The starting design was an 87-residue minibinder of two helices joined by a loop, set against a pentatricopeptide repeat-containing protein from Pentapetalae.

Target: MSRADSHCTPHAAAYALLVHGFCRNGFVLEALKVLRAMVGADMAPAADSRTRVYRSLLREARIGEAKELDAALRCVGDGGEGFGKVVNLLDRMIGNWVK

Starting binder: RRRLRRRRRKMLKALFPIMLREMRRQIEASIRSSAAAAAASGGGGSGASEAEIQRMVESQMRSVQRAFELVLESLEEEEEEEEEEEQ

Folding the sequences together gives this model.
Amino acid sequence: MSRADSHCTPHAAAYALLVHGFCRNGFVLEALKVLRAMVGADMAPAADSRTRVYRSLLREARIGEAKELDAALRCVGDGGEGFGKVVNLLDRMIGNWVK
Amino acid sequence: RRRLRRRRRKMLKALFPIMLREMRRQIEASIRSSAAAAAASGGGGSGASEAEIQRMVESQMRSVQRAFELVLESLEEEEEEEEEEEQ
Repeated sequence: MSRADSHCTPHAAAYALLVHGFCRNGFVLEALKVLRAMVGADMAPAADSRTRVYRSLLREARIGEAKELDAALRCVGDGGEGFGKVVNLLDRMIGNWVK
Repeated sequence: RRRLRRRRRKMLKALFPIMLREMRRQIEASIRSSAAAAAASGGGGSGASEAEIQRMVESQMRSVQRAFELVLESLEEEEEEEEEEEQ
């Protein structure tokens, strides 16, 4: 018997905590993957998570990507538009991350 | 470089238990802070018992673990797709 409170889908707060922890420890790629999972599950990242990823991307000298992602994330959740755009952007960023 | 990605994934797996301990402390502090704020806002609202706080902490820890597993699966899928290179 599995644990009674076992769930297949993580809560938004869990994703946010991972974003923050990964950013704090310098794992920006992993933070982007967490954001990708959030947005793919129709969860809009909170402003605090957006800011931490933005600053982490700036720290990696990915200024254009930071601005582009932040702008796209701010549009998420308004009438359901923007999720696909953010997913495509994150997939591109993640796929090109190897420097 | 593919070698750097595999090494990075191994480092993440080794560091994750340490991150979980830190996250547990942060989760507990956040839950206690939210409970205190709700009690203050409600002017004597129900305070969460210690058992309730620990239950919420454990639930959140499971959710964090699950989210991390999803991230790891994504990294493994990328490595499998790229390991087709022969060098």

All structures and outcomes here come from prediction rather than measurement, and real binding may differ.

The binder's first helix laid L12, L15, M19, M23 and I27 along a hydrophobic strip formed by the target's F27, F22, G21, L18 and L17. From the second helix, V64, A67, F68 and V71 covered neighbouring surface. Salt bridges joined binder R8 to target E30 and binder E78 to target K33.

With M23I and L75M, the predicted grip on the target tightened greatly, and this variant became the parent. I23 kept methionine's contacts with target L17 and L18, using a stiffer, branched side chain, while position 75 moved from target K33 to E30. Binder Q26 also reached target L17, and R5 and E78 gained contacts with target V98. Neither swap was tested alone.

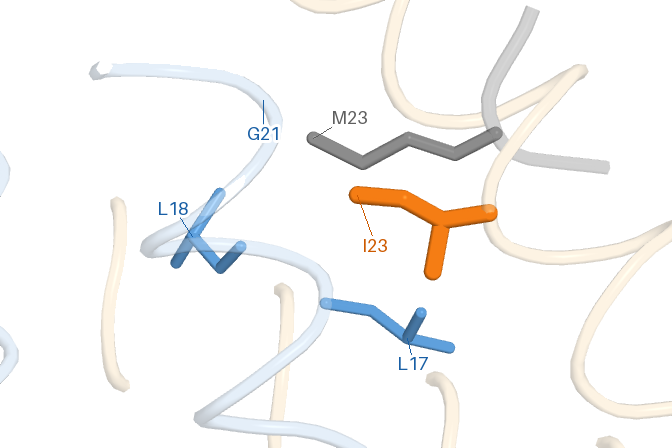
M23I beside target L17, L18 and G21, with the old side chain gray, the new one orange and target residues blue. In every panel, a dashed line is a polar contact in that particular model; the discussion ignores those that don't recur across predictions.

Predicted binding after I18R and G47A remained comparable, so the parent stayed. Neither position, in the first helix and the loop respectively, held the target before or after. A salt bridge appeared between binder E22 and target R24 without evident benefit.

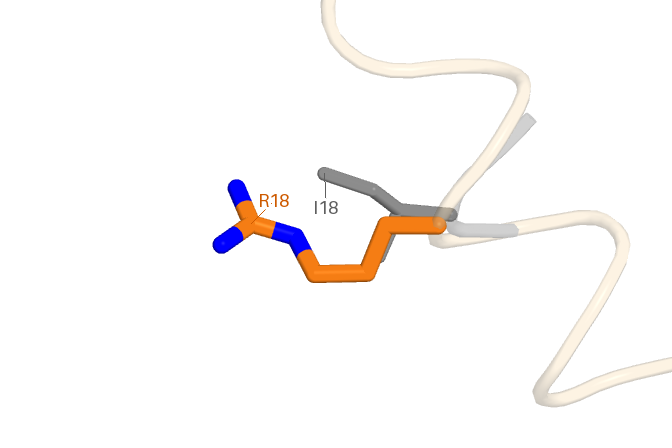
I18R, with no target residue near enough to draw.

For R5K with A67G, the prediction was better binding, and both were carried forward. K5 still lay against target V98 but lacked arginine's backbone hydrogen bond. G67 only grazed target Y15 and L18, where alanine had rested on Y15. Other contacts were lost too, so the contacts did not explain the gain.

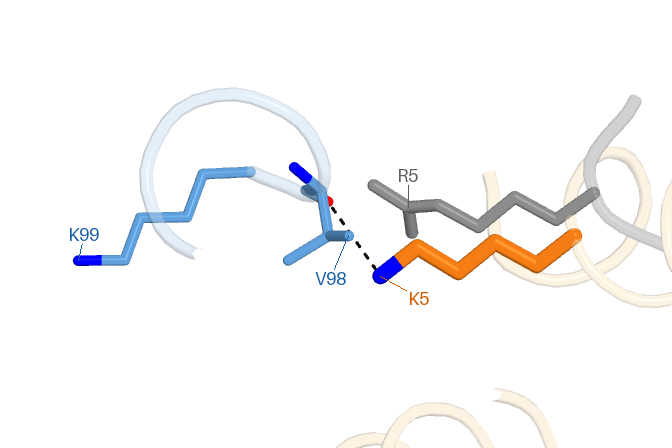
R5K beside target V98 and K99.

R8K and F16L came next, and the modelled hold was much looser. K8 preserved the contact with target F27 and the salt bridge to E30. L16 lost phenylalanine's light touch on target L18, and binder K5 left V98. These were modest changes for so large a drop, which could belong to either swap.

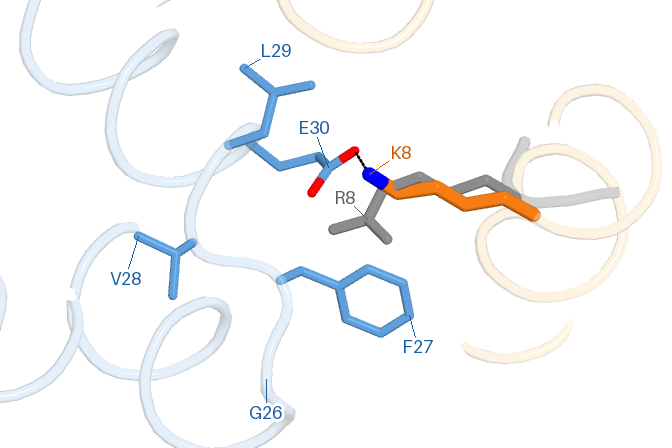
R8K beside target G26, F27, V28, L29 and E30.

The expected grip of the L12M, V71H variant loosened sharply, and no reliable pose emerged. In the parent, L12 had sat among target F22, F27 and E30, and V71 against E30 and K33. A more flexible chain and a polar ring may have fitted this central patch poorly.

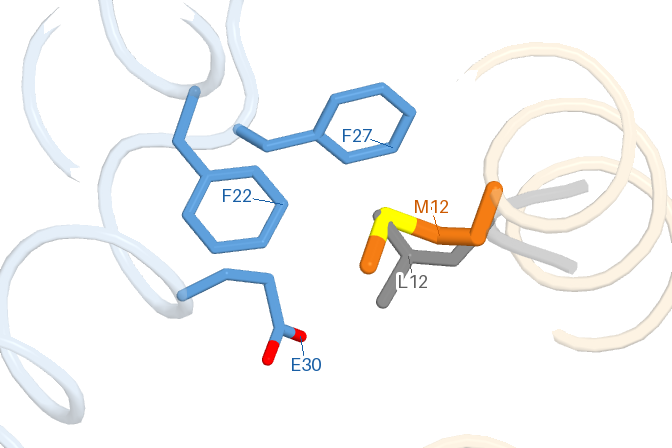
L12M beside target F22, F27 and E30.

After R8M and E78T, predicted binding deteriorated badly. The swaps removed the charges that had paired with target E30 and K33. The binder adopted another pose, with M8 on target L17 and T78 free, suggesting that these salt bridges helped set its position.

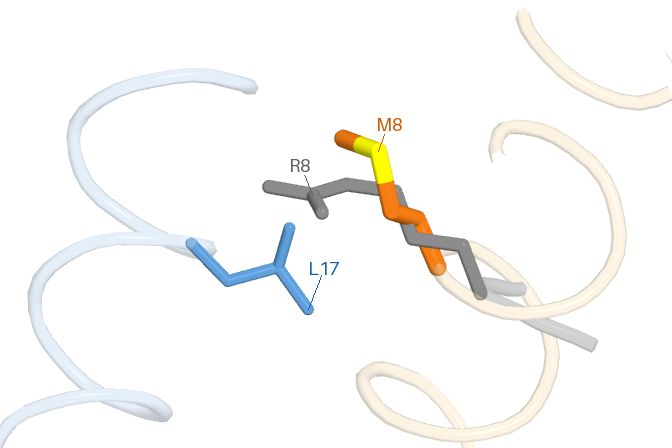
R8M near target L17, with the old binder laid onto the new pose.

R2N with V64Y worsened computed binding. Position 2 stayed clear of the target. V64 had nestled against target A14 and L18, whereas Y64 met F22, E30 and K33 in a different pose. The ring was probably too large for valine's place.

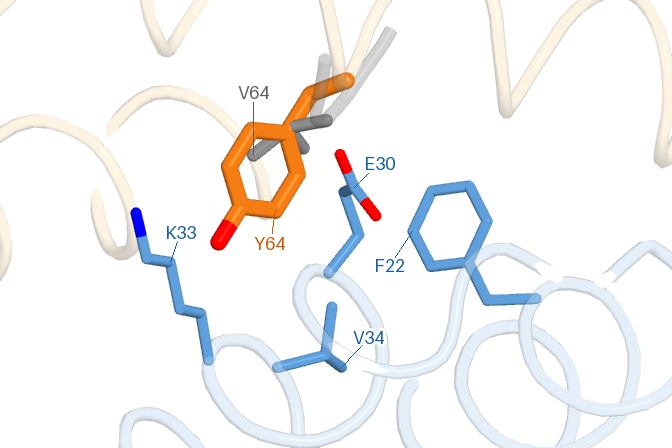
V64Y near target F22, E30, K33 and V34, with the old binder laid onto the new pose.

L12M returned with M19G, and the predicted hold was far looser, with no dependable placement. Glycine removed the side chain that had covered target G21 and F22, and it also tends to weaken helices. Both variants containing L12M lost the pose, though each had a second plausible cause.

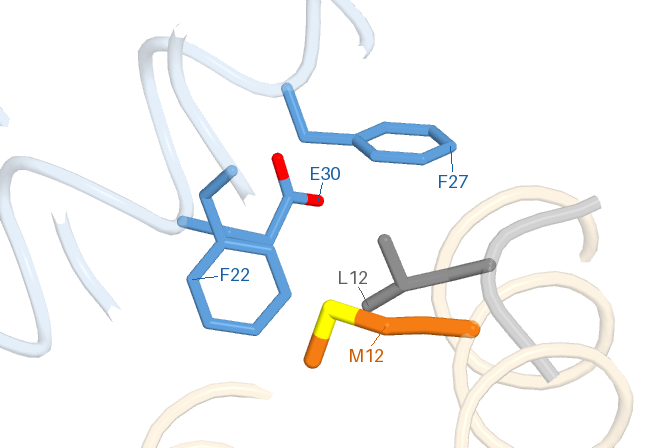
L12M beside target F22, F27 and E30.

Under K5M, F68L and E78P, the modelled grip slackened greatly. L68 kept phenylalanine's contact with target F22 and added L18, but M5 left target V98 and P78 gave up the salt bridge to K33. Proline may also have disrupted the second helix. New contacts from binder F16 and E22 did not compensate.

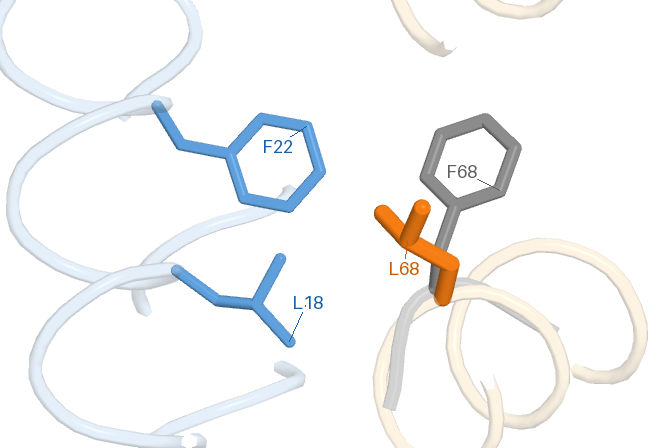
F68L beside target L18 and F22.

Predicted binding after V71K and S74W fell steeply, and the binder could not be placed with confidence. V71 had lain against target E30 and K33, and S74 had hydrogen-bonded to K33. The swaps put a positive charge near that lysine and a bulky ring in place of its small polar partner, either of which could have been disruptive.

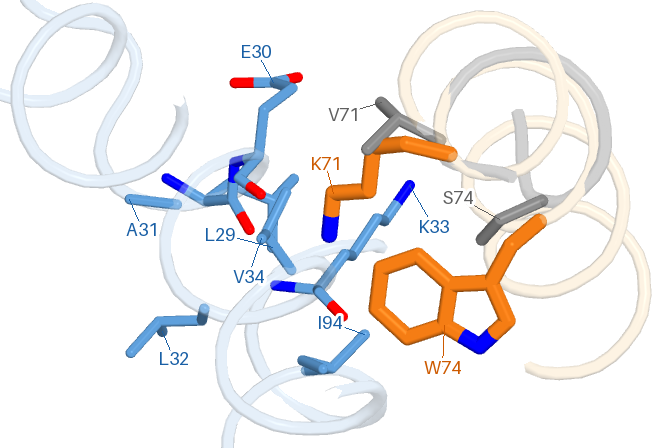
V71K and S74W near target L29 to V34 and I94, with the variant laid onto the earlier design's pose.

For R8E with R66K, computed binding was much worse. E8 lost the salt bridge to target E30, which it would be expected to repel, and only brushed F27 and K99 as the pose shifted. Position 66 went from no lasting contact to grazing target Y15, so the charge reversal was the likelier cause.

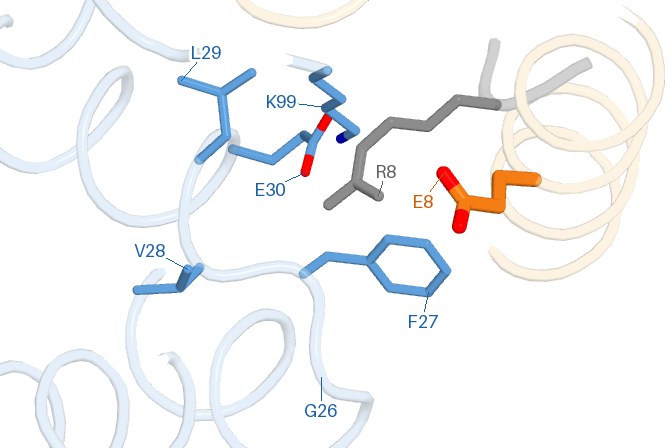
R8E beside target G26 to E30 and K99.

R2L, S63T and E77R gave a tighter predicted hold and formed the new parent. Serine 63 had met only target H11, while threonine, with its extra methyl, also reached A14 and Y15. Positions 2 and 77 stayed off the target, and binder K5 and V64 lost contact with V98 and L18 respectively. T63 was the visible gain, although no variant isolated it.

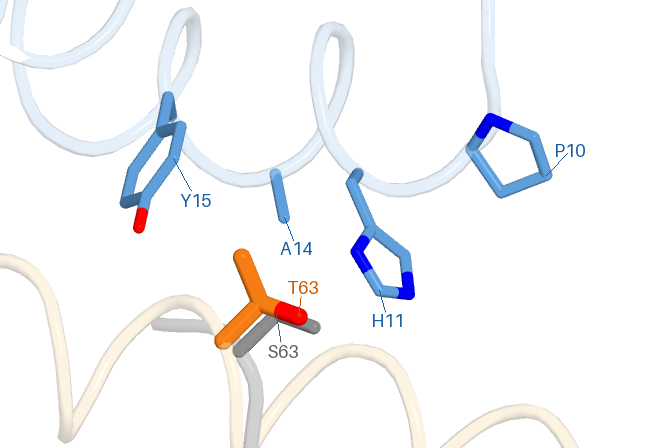
S63T beside target P10, H11, A14 and Y15.

With M11R and M56Q, the expected grip neither tightened nor loosened. R11 leaned on target F27, which methionine had only skimmed, and position 56 remained out of contact. The parent was retained.

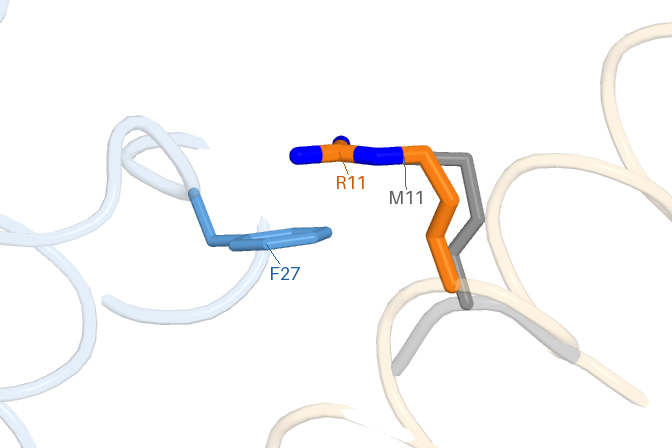
M11R beside target F27.

Modelled binding after L12Y and S74H deteriorated greatly, leaving no trustworthy pose. Tyrosine may have crowded leucine's place between target F22, F27 and E30, and histidine may not have reproduced serine's hydrogen bond to target K33.

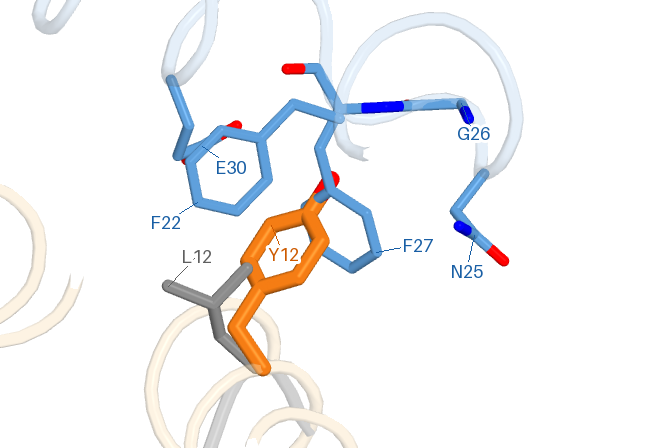
L12Y near target F22, N25, G26, F27 and E30, with the variant laid onto the earlier design's pose.

When M11R was paired with S30G, predicted binding held steady. This time arginine merely grazed target F27, as methionine had. Binder position 30 made no lasting contact either way, and glycine there was tolerated.

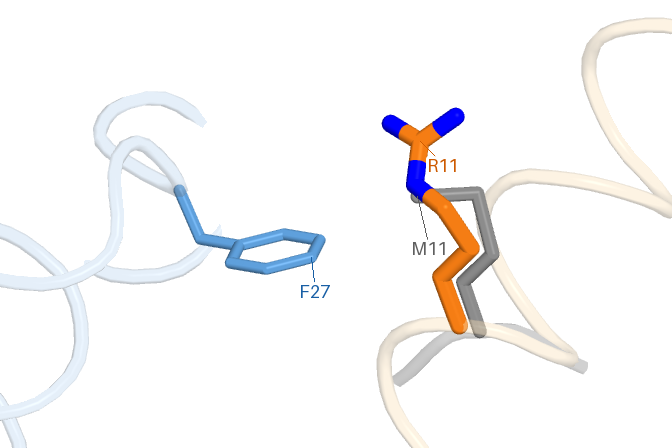
M11R beside target F27.

M11R with I18R left the computed hold neither tighter nor looser. R11 rested on target F27, and R18 came just within reach of target N25. Both positions seemed to lie at the rim, where a long charged chain can remain in solvent.

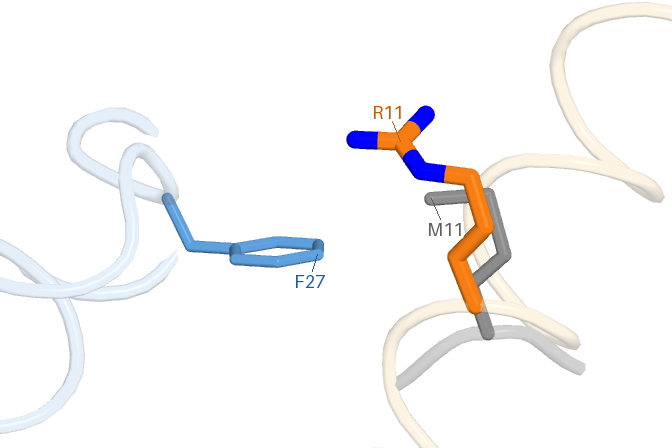
M11R beside target F27.

The predicted grip of the R8V, I27E, T63L variant loosened drastically, and the pose changed. V8 left target F27 and E30 for L17. E27 abandoned isoleucine's hydrophobic contact with target L17 for a salt bridge to K33, and L63 left H11, A14 and Y15 to brush E30. The new salt bridge apparently could not replace the original fit.

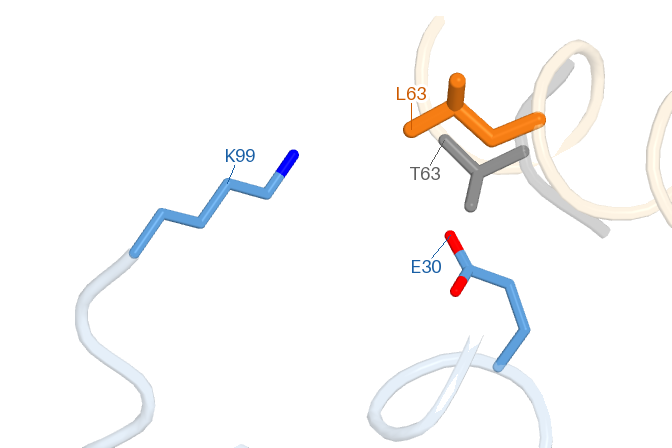
T63L near target E30 and K99, with the old binder laid onto the new pose.

I18R and G47A were tried again on the current parent, and expected binding remained comparable. R18 now hydrogen-bonded to target N25, which isoleucine had not reached, and A47 stayed away from the target. An exposed hydrogen bond competes with water, which may be why it added nothing evident.

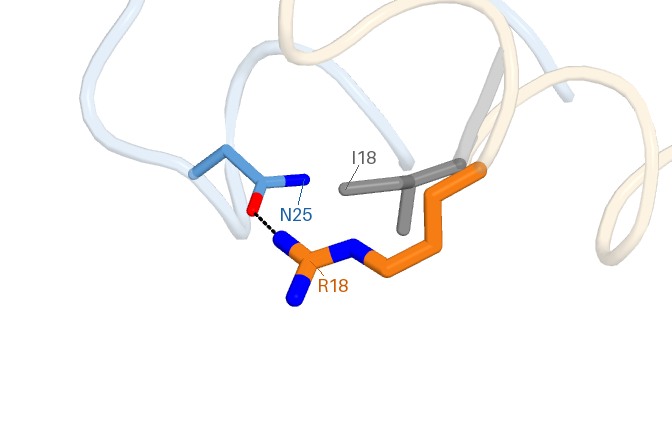
I18R beside target N25.

For F16L with M19V, predicted binding worsened severely. The shorter V19 lost target G21 and F22 and only skimmed N25, while L16 lost the slight contact with target L18. Binder L15 also left N25, and new contacts from R8 and F68 did not offset the losses. F16L had now featured in two large drops, so the phenylalanine may have mattered more than its contacts suggested.

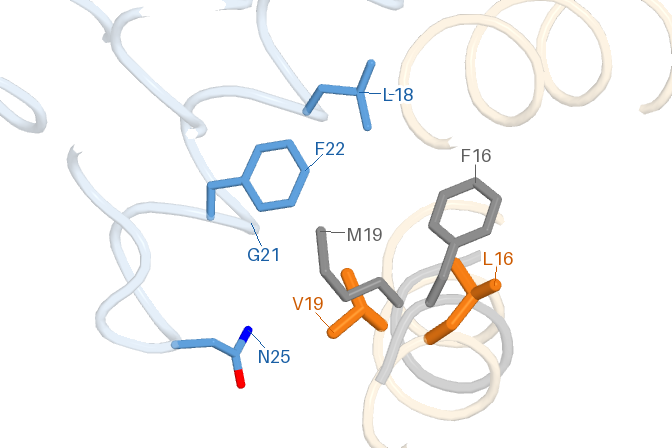
M19V and F16L beside target L18, G21, F22 and N25.

The best design was the parent formed by R2L, S63T and E77R, which also carried M23I, L75M, R5K and A67G. It was predicted to bind far better than the start, with a confidently modelled interface.

Final binder: RLRLKRRRRKMLKALFPIMLREIRRQIEASIRSSAAAAAASGGGGSGASEAEIQRMVESQMRTVQRGFELVLESMEREEEEEEEEEQ

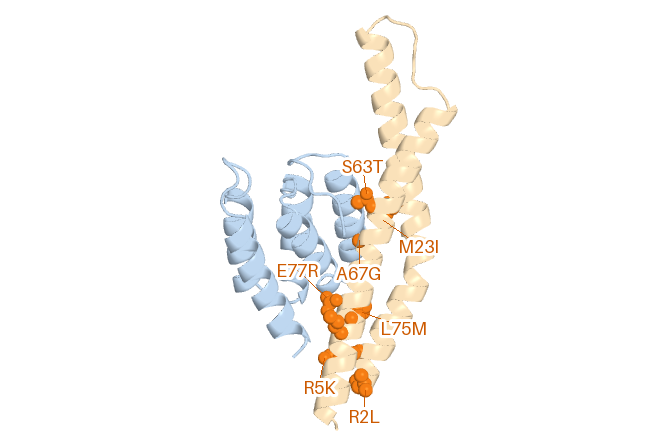
The final complex, with the target pale blue, the binder pale orange and side chains that differ from the start shown as orange spheres.

For this target, the predictions favored hydrophobic cover of its strip from L17 to F27, flanked by complementary charges. In the binder's first helix, that meant leucines at 12 and 15, a long methionine at 19 over target G21 and F22, isoleucines at 23 and 27 against L17, and probably F16. In the second, it meant compact T63 and V64 by target A14, with F68 and V71 against F22. The favored polar partners were R8 for target E30, and S74 and E78 for target K33. Binder positions 11, 18, 30, 47 and 56 tolerated the swaps tried, with no predicted gain.

The predictions disfavored variants that put larger or charged side chains at 12, 64, 71 or 74, shortened 19, removed the charge at 78, or replaced R8, even with lysine. Since swaps always came in groups, the evidence against any single one remained indirect.